# Designing a nanobody against an archaeal DUF424 domain-containing protein

Target sequence: MIAKIHEIDYRTILAVCDKEHLGKEFEEGEIFFKVSERFYKGKEVTKKELEELLQQADSINLFGNKCVEVALNQKLISEKNIILIKGIKHAQIYRV

Starting nanobody, numbered sequentially along the chain: EVQLVESGGGLVQAGGSLRLSCVASGIFPFMVEIAWYRQPPGNERDWVATIDDEGADYADSVKGRFTVSRDNAKNTLYLQMNSLEPEDTATYYCWDHFFTIWGQGTLVTVSS

Predicted complex (target, then binder):
């Protein structure tokens, strides 16, 4: 899994994707999604490292079945927060 | 609810200039990475430009003619388009990578 940390205005935003999706584009109906390297390309992380980052970040964006399952198992999201793009799970966690 | 609204499109002669705006509304604390895309009539959406905290990047077809910038205080992304060509005719959209949302689009028509 790949994780990038964005720090803006004293807020931490975590962008996470499964490695195999990085740099790819997905189109389904009117939905278009790009797994942008500028947004997602950071450090390769283990499941344990991701679990720690998920607890620290103010907002989180996840693309991929593996990384979304980590957040789901930590109860940071529920199934209703997950959308599918070409059968791939995507979720956003926005904390105030 | 987060929304993006594009404006500034219109009809312009070849060689002319336009400035597009994309305004983010709602509970939108910041812009991390925002892009401009365009959709020529009858074609797919093509990437135009991207801006984030580290800088900007451009499609080869617009390099040197288009400039992307932002005003974080206004939650506004700009696209300055110079030396417009008929091939630049398209509906222009902004895209926010965090919220994964499009704006409604603004039509640019470049006449020969």
């Amino acid at each position: 899994m790949i994780a990038k940390i964005h720090e803006i205005d004293y807020r931490t935003i975590l962008a996470v994707c499964d490695k195999e999706h990085l740099g790819k584009e997905f189109e389904e109906g009117e939905i278009f999604f790009k797994v942008s390297e500028r947004f997602y390309k950071g450090k390769e992380v283990t499941k344990k490292e991701l679990e720690e980052l998920l607890q620290q970040a103010d907002s989180i964006n996840l693309f991929g079945n593996k990384c979304v399952e980590v957040a789901l198992n930590q109860k940071l999201i529920s199934e209703k927060n997950i959308i599918l793009i070409k059968g791939i799970k995507h979720a956003q966690i926005y904390r105030v | 609810e987060v929304q993006l609204v594009e404006s500034g499109g219109g009809l312009v002669q070849a060689g002319g200039s336009l400035r597009l705006s994309c305004v983010a509304s709602g509970i939108f604390p910041f812009m991390v990475e925002i892009a401009w895309y365009r959709q020529p009539p009858g074609n797919e959406r093509d990437w135009v430009a991207t801006i984030d905290d580290e800088g900007a990047d451009y499609a080869d077809s617009v390099k040197g003619r288009f400039t992307v910038s932002r005003d974080n205080a206004k939650n506004t992304l700009y696209l300055q388009m110079n030396s417009l060509e008929p091939e630049d005719t398209a509906t222009y959209y902004c895209w926010d990578h965090f919220f994964t949302i499009w704006g409604q689009g603004t039509l640019v028509t470049v006449s020969s």

All structures and binding outcomes here are computed predictions rather than measurements.

## V32Y

The first candidate carries V32Y in CDR1, and its predicted affinity is far lower than that of the starting design, our current lead. V32 packs against the target's H6, I8, I13 and F39, whereas the tyrosine variant yields no reliable bound structure. A small branched side chain probably fits this enclosed spot better than a large ring.

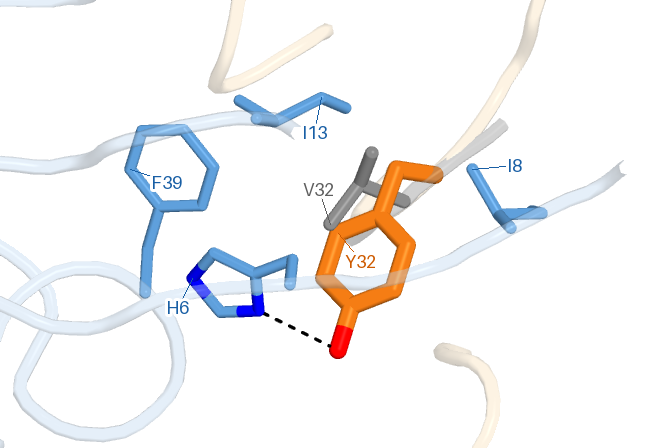
V32Y near target H6, I8, I13 and F39, with the old side chain gray, the new one orange and target residues blue. Dashes in these pictures mark polar contacts in a single prediction; the text goes by what most predictions agree on, which may be fewer bonds.

## H97R

With H97R in CDR3, predicted affinity is lower. The histidine lies against target S36 and F39. Arginine keeps F39 and reaches target K34, hydrogen bonding to its backbone, but binder E33 loses its contacts with target R38 and F39. The new bond may not repay that disruption, or the cost of bringing positive charge near K34 and R38.

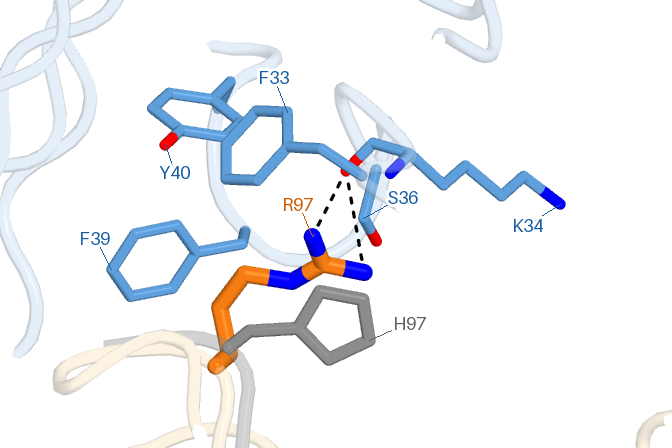
H97R with target F33, K34, S36, F39 and Y40.

## F98L

The predicted effect of F98L, also in CDR3, is negative. F98 nestles among target I13, F39, S59, I60 and N61, and its backbone hydrogen bonds to N61. With leucine, the complex cannot be modelled with confidence. Leucine is hydrophobic too, so the pocket may need the size or flatness of the ring.

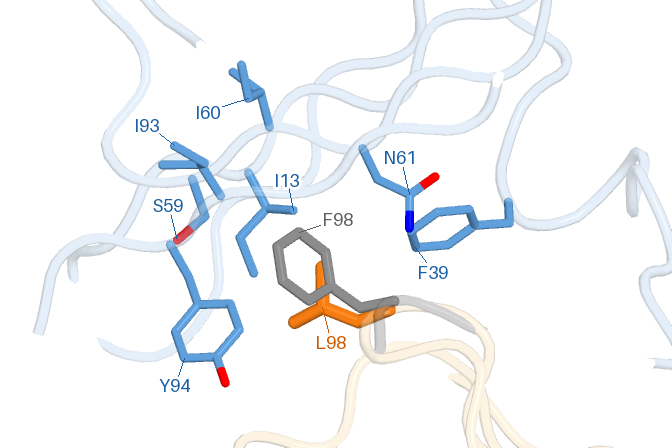
F98L with target I13, F39, S59, I60, N61, I93 and Y94.

## F98M

F98M gives lower predicted affinity than the current lead. Methionine is flexible and can often adapt to a hydrophobic cavity, yet no dependable binding mode emerges to replace the phenylalanine's contacts. This strengthens the inference that shape matters here.

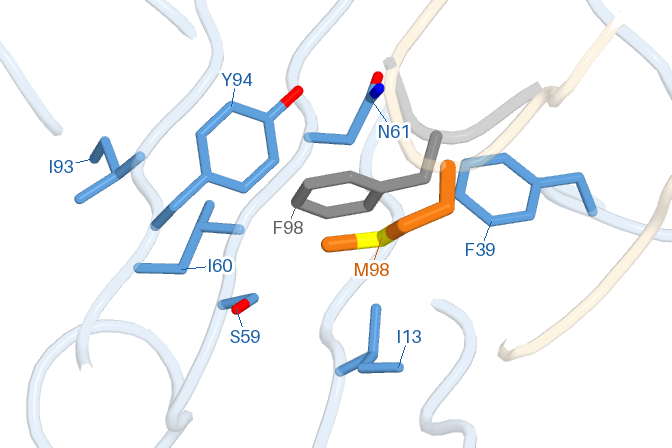
F98M with target I13, F39, S59, I60, N61, I93 and Y94.

## F28L/D53E

This candidate combines F28L in CDR1 with D53E in CDR2, and predicted affinity is higher. F28 has no consistent contact with the target, while L28 hydrogen bonds through its backbone to target Y94. Nearby, binder F30 gains packing against target S59 and Y94. D53 rests on target I8, but glutamate, one carbon longer, packs against target H6 and hydrogen bonds to it. Binder H97 loses touch with target S36.

Either mutation could be responsible for the gain. Both are carried forward in the new lead.

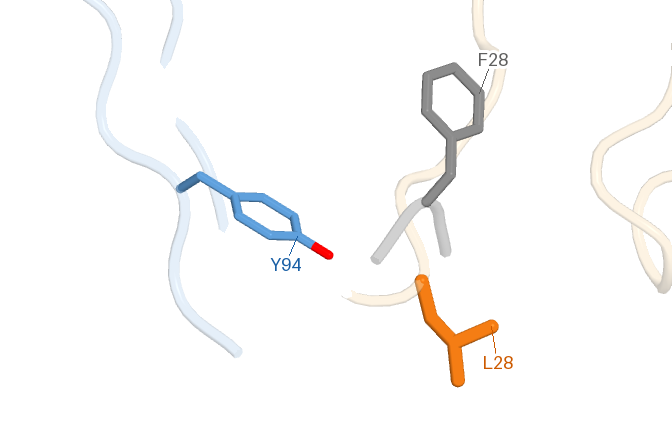
F28L with target Y94.

## F30K

Predicted affinity is much lower with F30K in CDR1. The phenylalanine covers target R11, I13, S59 and Y94. Lysine leaves that surface for target I8 and D9, forming a salt bridge with D9, while the lead's salt bridge between binder E54 and target K4 disappears. An ion pair on a loop, likely competing with water, seems a poor exchange for broad aromatic packing.

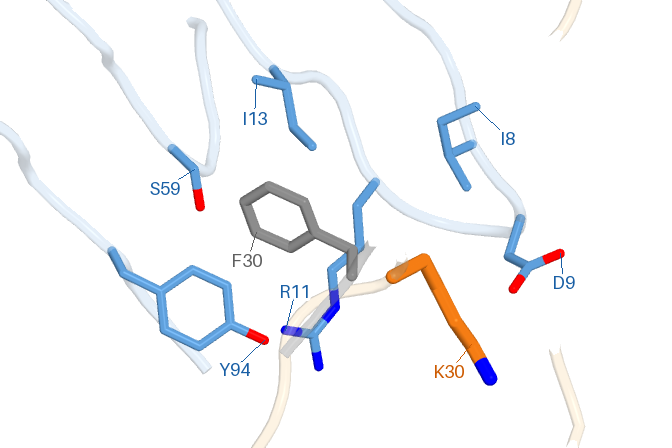
F30K with target I8, D9, R11, I13, S59 and Y94.

## P29E

P29E in CDR1 leaves predicted affinity essentially unchanged. Proline only grazes target R11 and Y94, and glutamate makes similarly faint contact with target D9. Binder F30 slips off target S59 at no evident cost. Position 29 appears to be peripheral, and the current lead keeps its proline.

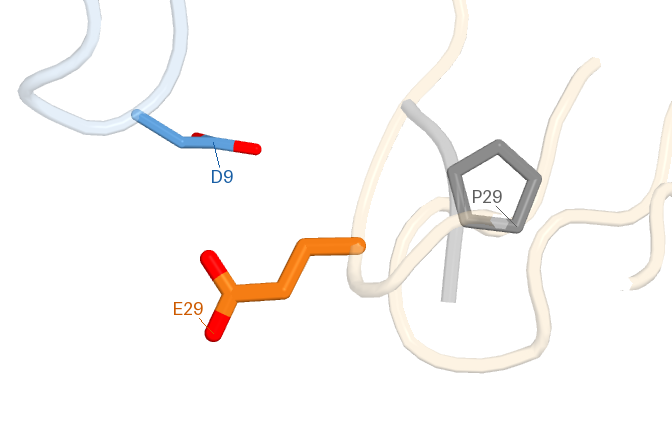
P29E with target D9, the old binder superimposed on the new pose.

## G55T

For G55T in CDR2, the predicted effect is negative. Glycine hydrogen bonds to target R38 through its backbone. Threonine also bonds to R38, but neighbouring binder E54 loses its salt bridge to target K4. Glycine permits backbone angles that a branched residue resists, so the mutation may distort the loop.

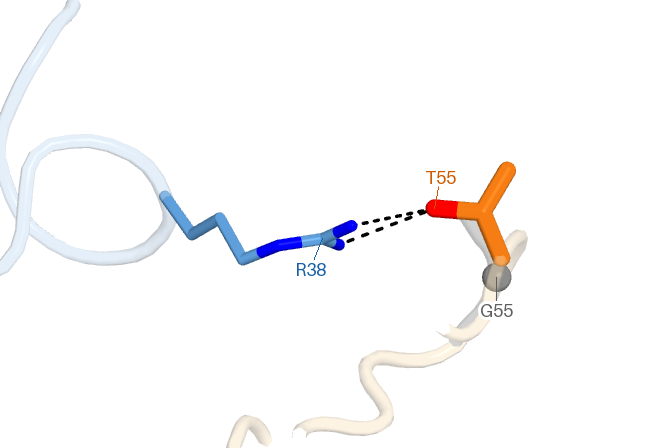
G55T with target R38.

## P29D/D52Y

Pairing P29D in CDR1 with D52Y in CDR2 makes predicted affinity far lower. In the current lead, P29 only brushes target R11 and Y94, while D52 forms a salt bridge with target R38. The double mutant has no trustworthy modelled complex. Since position 29 tolerates glutamate, losing the salt bridge is the more plausible cause, although neither mutation is tested alone.

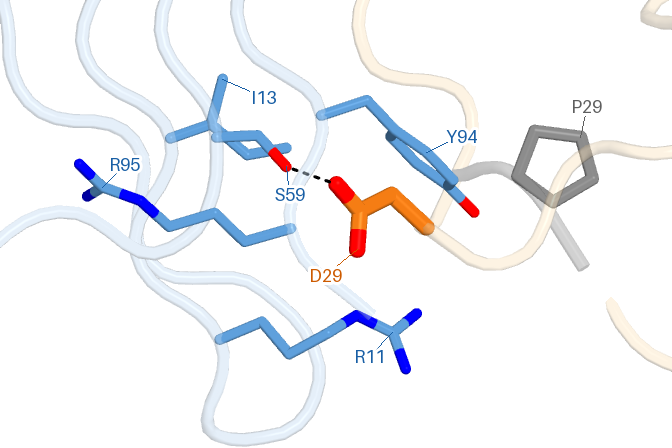
P29D with target R11, I13, S59, Y94 and R95.

## E53N

The CDR2 mutation E53N results in lower predicted affinity. Glutamate's packing and hydrogen bond with target H6 give way to marginal contact with target E7 and I8. Asparagine is about as short as the original aspartate, and neither engages H6, so reach probably matters. The loss of charge may contribute too.

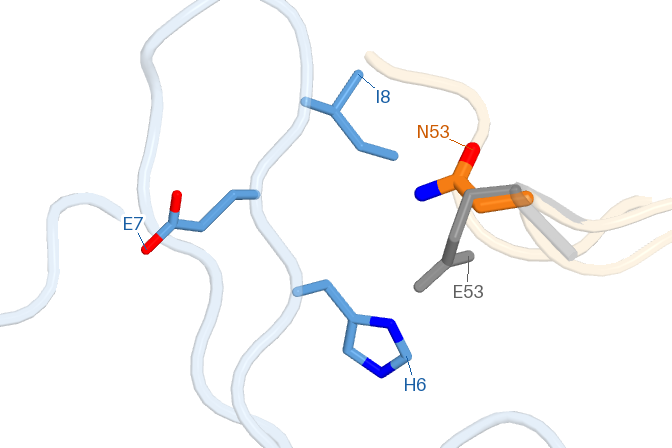
E53N with target H6, E7 and I8.

## H97R on the F28L/D53E background

Applied to the current lead, H97R has a negative predicted effect. Here the histidine packs against target K34 and F39. Arginine retains both, adds target Y40 and bonds to the K34 backbone, while binder F30 loses target R11, I13 and S59. On both backgrounds, arginine's local gains come with losses in CDR1, suggesting that the interface shifts to accommodate it.

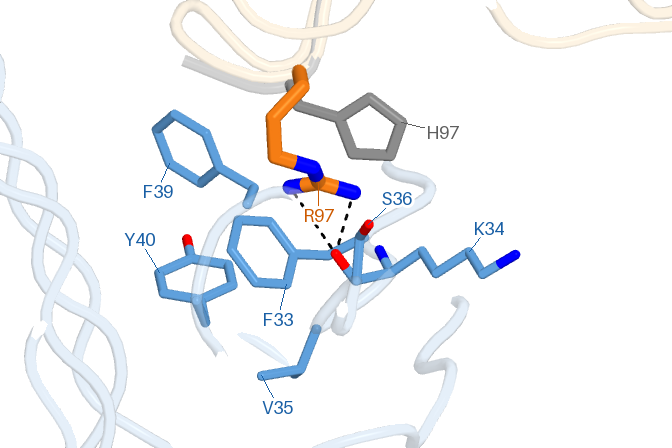
H97R with target F33, K34, V35, S36, F39 and Y40.

## F98I

Predicted affinity is lower when the binder carries F98I. Isoleucine keeps a backbone hydrogen bond to target Q92 and touches target Y94, but gives up the pocket formed by I13, F39, S59, I60 and N61. Binder V32 also loses target I13, and binder E33 stops packing on F39. New hydrogen bonds from binder H97 and T100 to the target backbone evidently do not compensate. As with leucine and methionine, the missing ring is the likely problem.

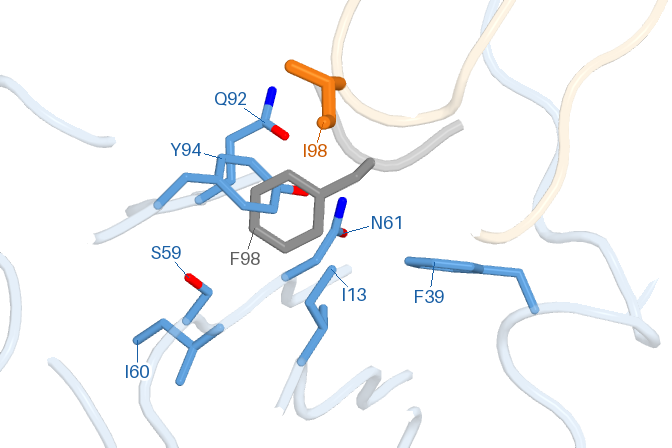
F98I with target I13, F39, S59, I60, N61, Q92 and Y94.

## E33L

E33L in CDR1 has a negative predicted effect. Leucine preserves the packing against target R38 and F39, but cannot make glutamate's hydrogen bonds to target S36 and the F39 backbone. The salt bridge from binder E54 to target K4 is also lost, although framework W102 gains a bond to the backbone of target F32. This site, where a target loop meets a helix, appears to need a hydrogen bond acceptor.

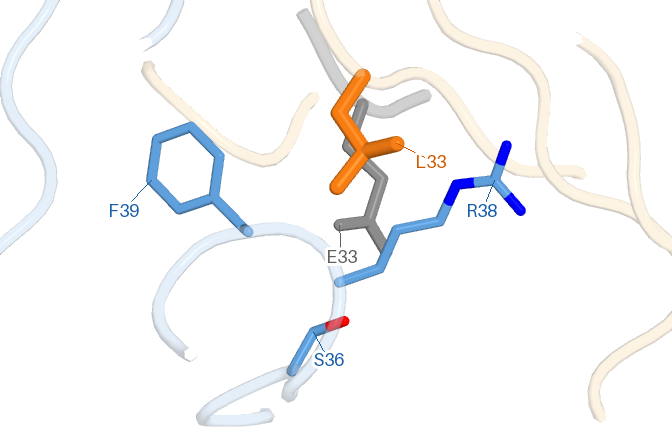
E33L with target S36, R38 and F39.

## H97Q

With H97Q in CDR3, predicted affinity is higher. Histidine packs against target K34 and F39, whereas glutamine stays on F39 and hydrogen bonds to the K34 backbone. Binder T50 gains contact with target R38, and binder F30 loses target S59. Arginine reaches the same backbone, so glutamine's advantage may lie in bonding with a smaller, neutral side chain. This candidate becomes the current lead.

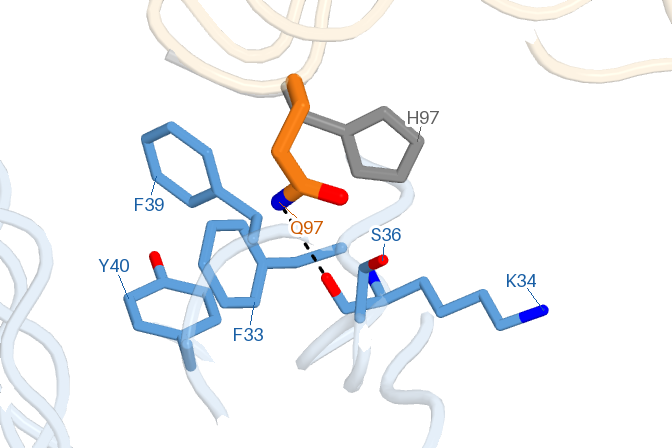
H97Q with target F33, K34, S36, F39 and Y40.

## Q97K

The predicted effect of Q97K is strongly negative. Lysine keeps the bond to the target's K34 backbone and the packing on F39, and adds target F33 and Y40. Those contacts do not explain the drop. Charge might: both lysine and arginine fare poorly here, and a cation among aromatic rings near K34 and R38 could pay for both lost hydration and repulsion.

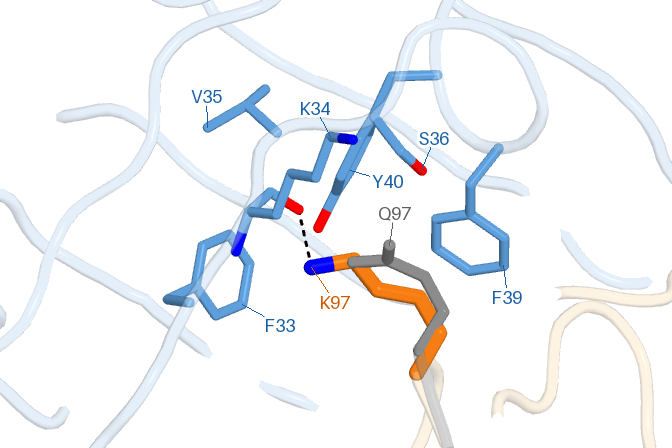
Q97K with target F33, K34, V35, S36, F39 and Y40.

## F99W

F99W in CDR3 yields higher predicted affinity. Both residues pack against target Y94 and hydrogen bond through the backbone to target Q92. The differences appear in CDR1, where L28 now packs on Y94 and F30 regains target S59. The larger indole may cover Y94 more fully and help the neighbouring loop settle. The mutation joins the current lead.

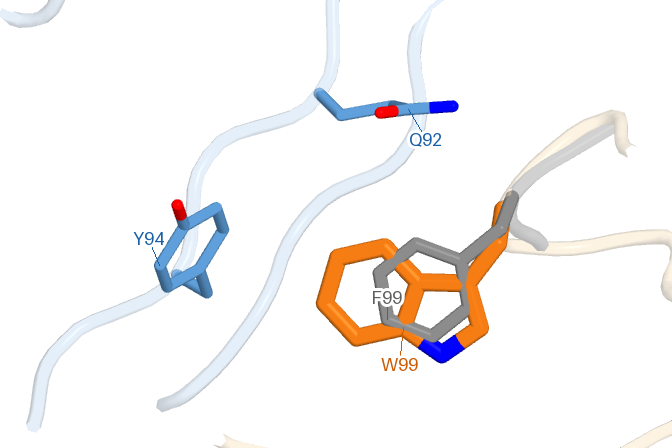
F99W with target Q92 and Y94.

## T100N

Introducing T100N in CDR3 leaves predicted affinity lower. Threonine packs on target F33 and hydrogen bonds to target H90 and Q92, while asparagine keeps only the packing. CDR1 rearranges too, with M31 meeting target I13 and Y94 as F30 loses target R11, I13 and S59. Although both side chains are polar, threonine's hydroxyl seems better placed for these partners.

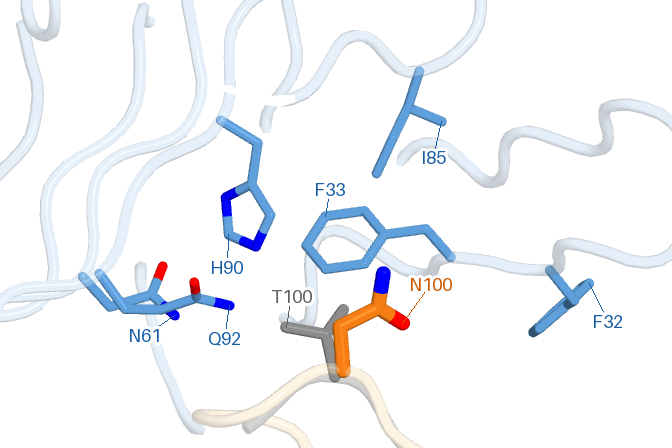
T100N with target F32, F33, N61, I85, H90 and Q92.

## The resulting design

The best design carries F28L/D53E/H97Q/F99W. Its predicted affinity is far higher than that of the starting nanobody, and its interface is modelled with confidence.

Final sequence: EVQLVESGGGLVQAGGSLRLSCVASGILPFMVEIAWYRQPPGNERDWVATIDEEGADYADSVKGRFTVSRDNAKNTLYLQMNSLEPEDTATYYCWDQFWTIWGQGTLVTVSS

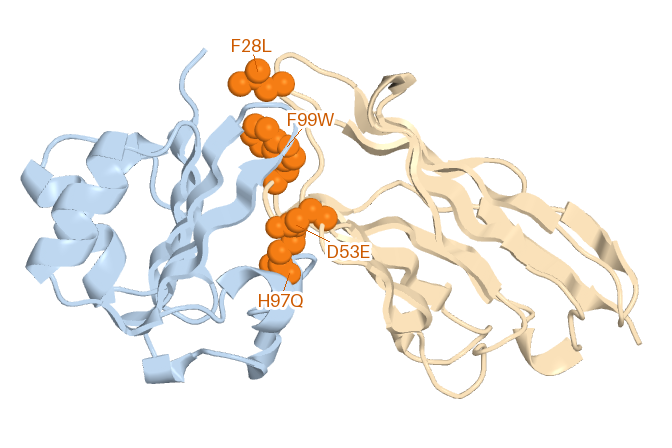
The whole final complex, with the target pale blue, the binder pale orange and side chains that differ from the start as orange spheres.

## What this target wants from a binder

The predictions favor a hydrophobic core with closely fitted side chains. Binder F98 fills the pocket around target I13, F39 and N61, with compact V32 sharing I13 and F39, and aromatic F30 covering target R11, I13 and S59. Tryptophan is preferred to phenylalanine at 99, against target Y94, where L28 also packs. Binder Y37, W95 and W102 lie against target F32, though their importance is untested.

Around this core, the predictions favor well-placed polar groups: E33 for target S36 and the F39 backbone, neutral Q97 for the K34 backbone, and T100 for H90 and Q92. In CDR2, they support E53 reaching target H6 and glycine at 55, with D52 and E54 forming modelled salt bridges to target R38 and K4. Position 29 appears more permissive.

They argue against positive charge at 30 or 97, a bulky ring at 32, non-aromatic replacements at 98, and mutations that remove the hydrogen bonds at 33, 53 or 100. A new contact is worth pursuing mainly when its chemistry suits the surroundings and the core packing survives.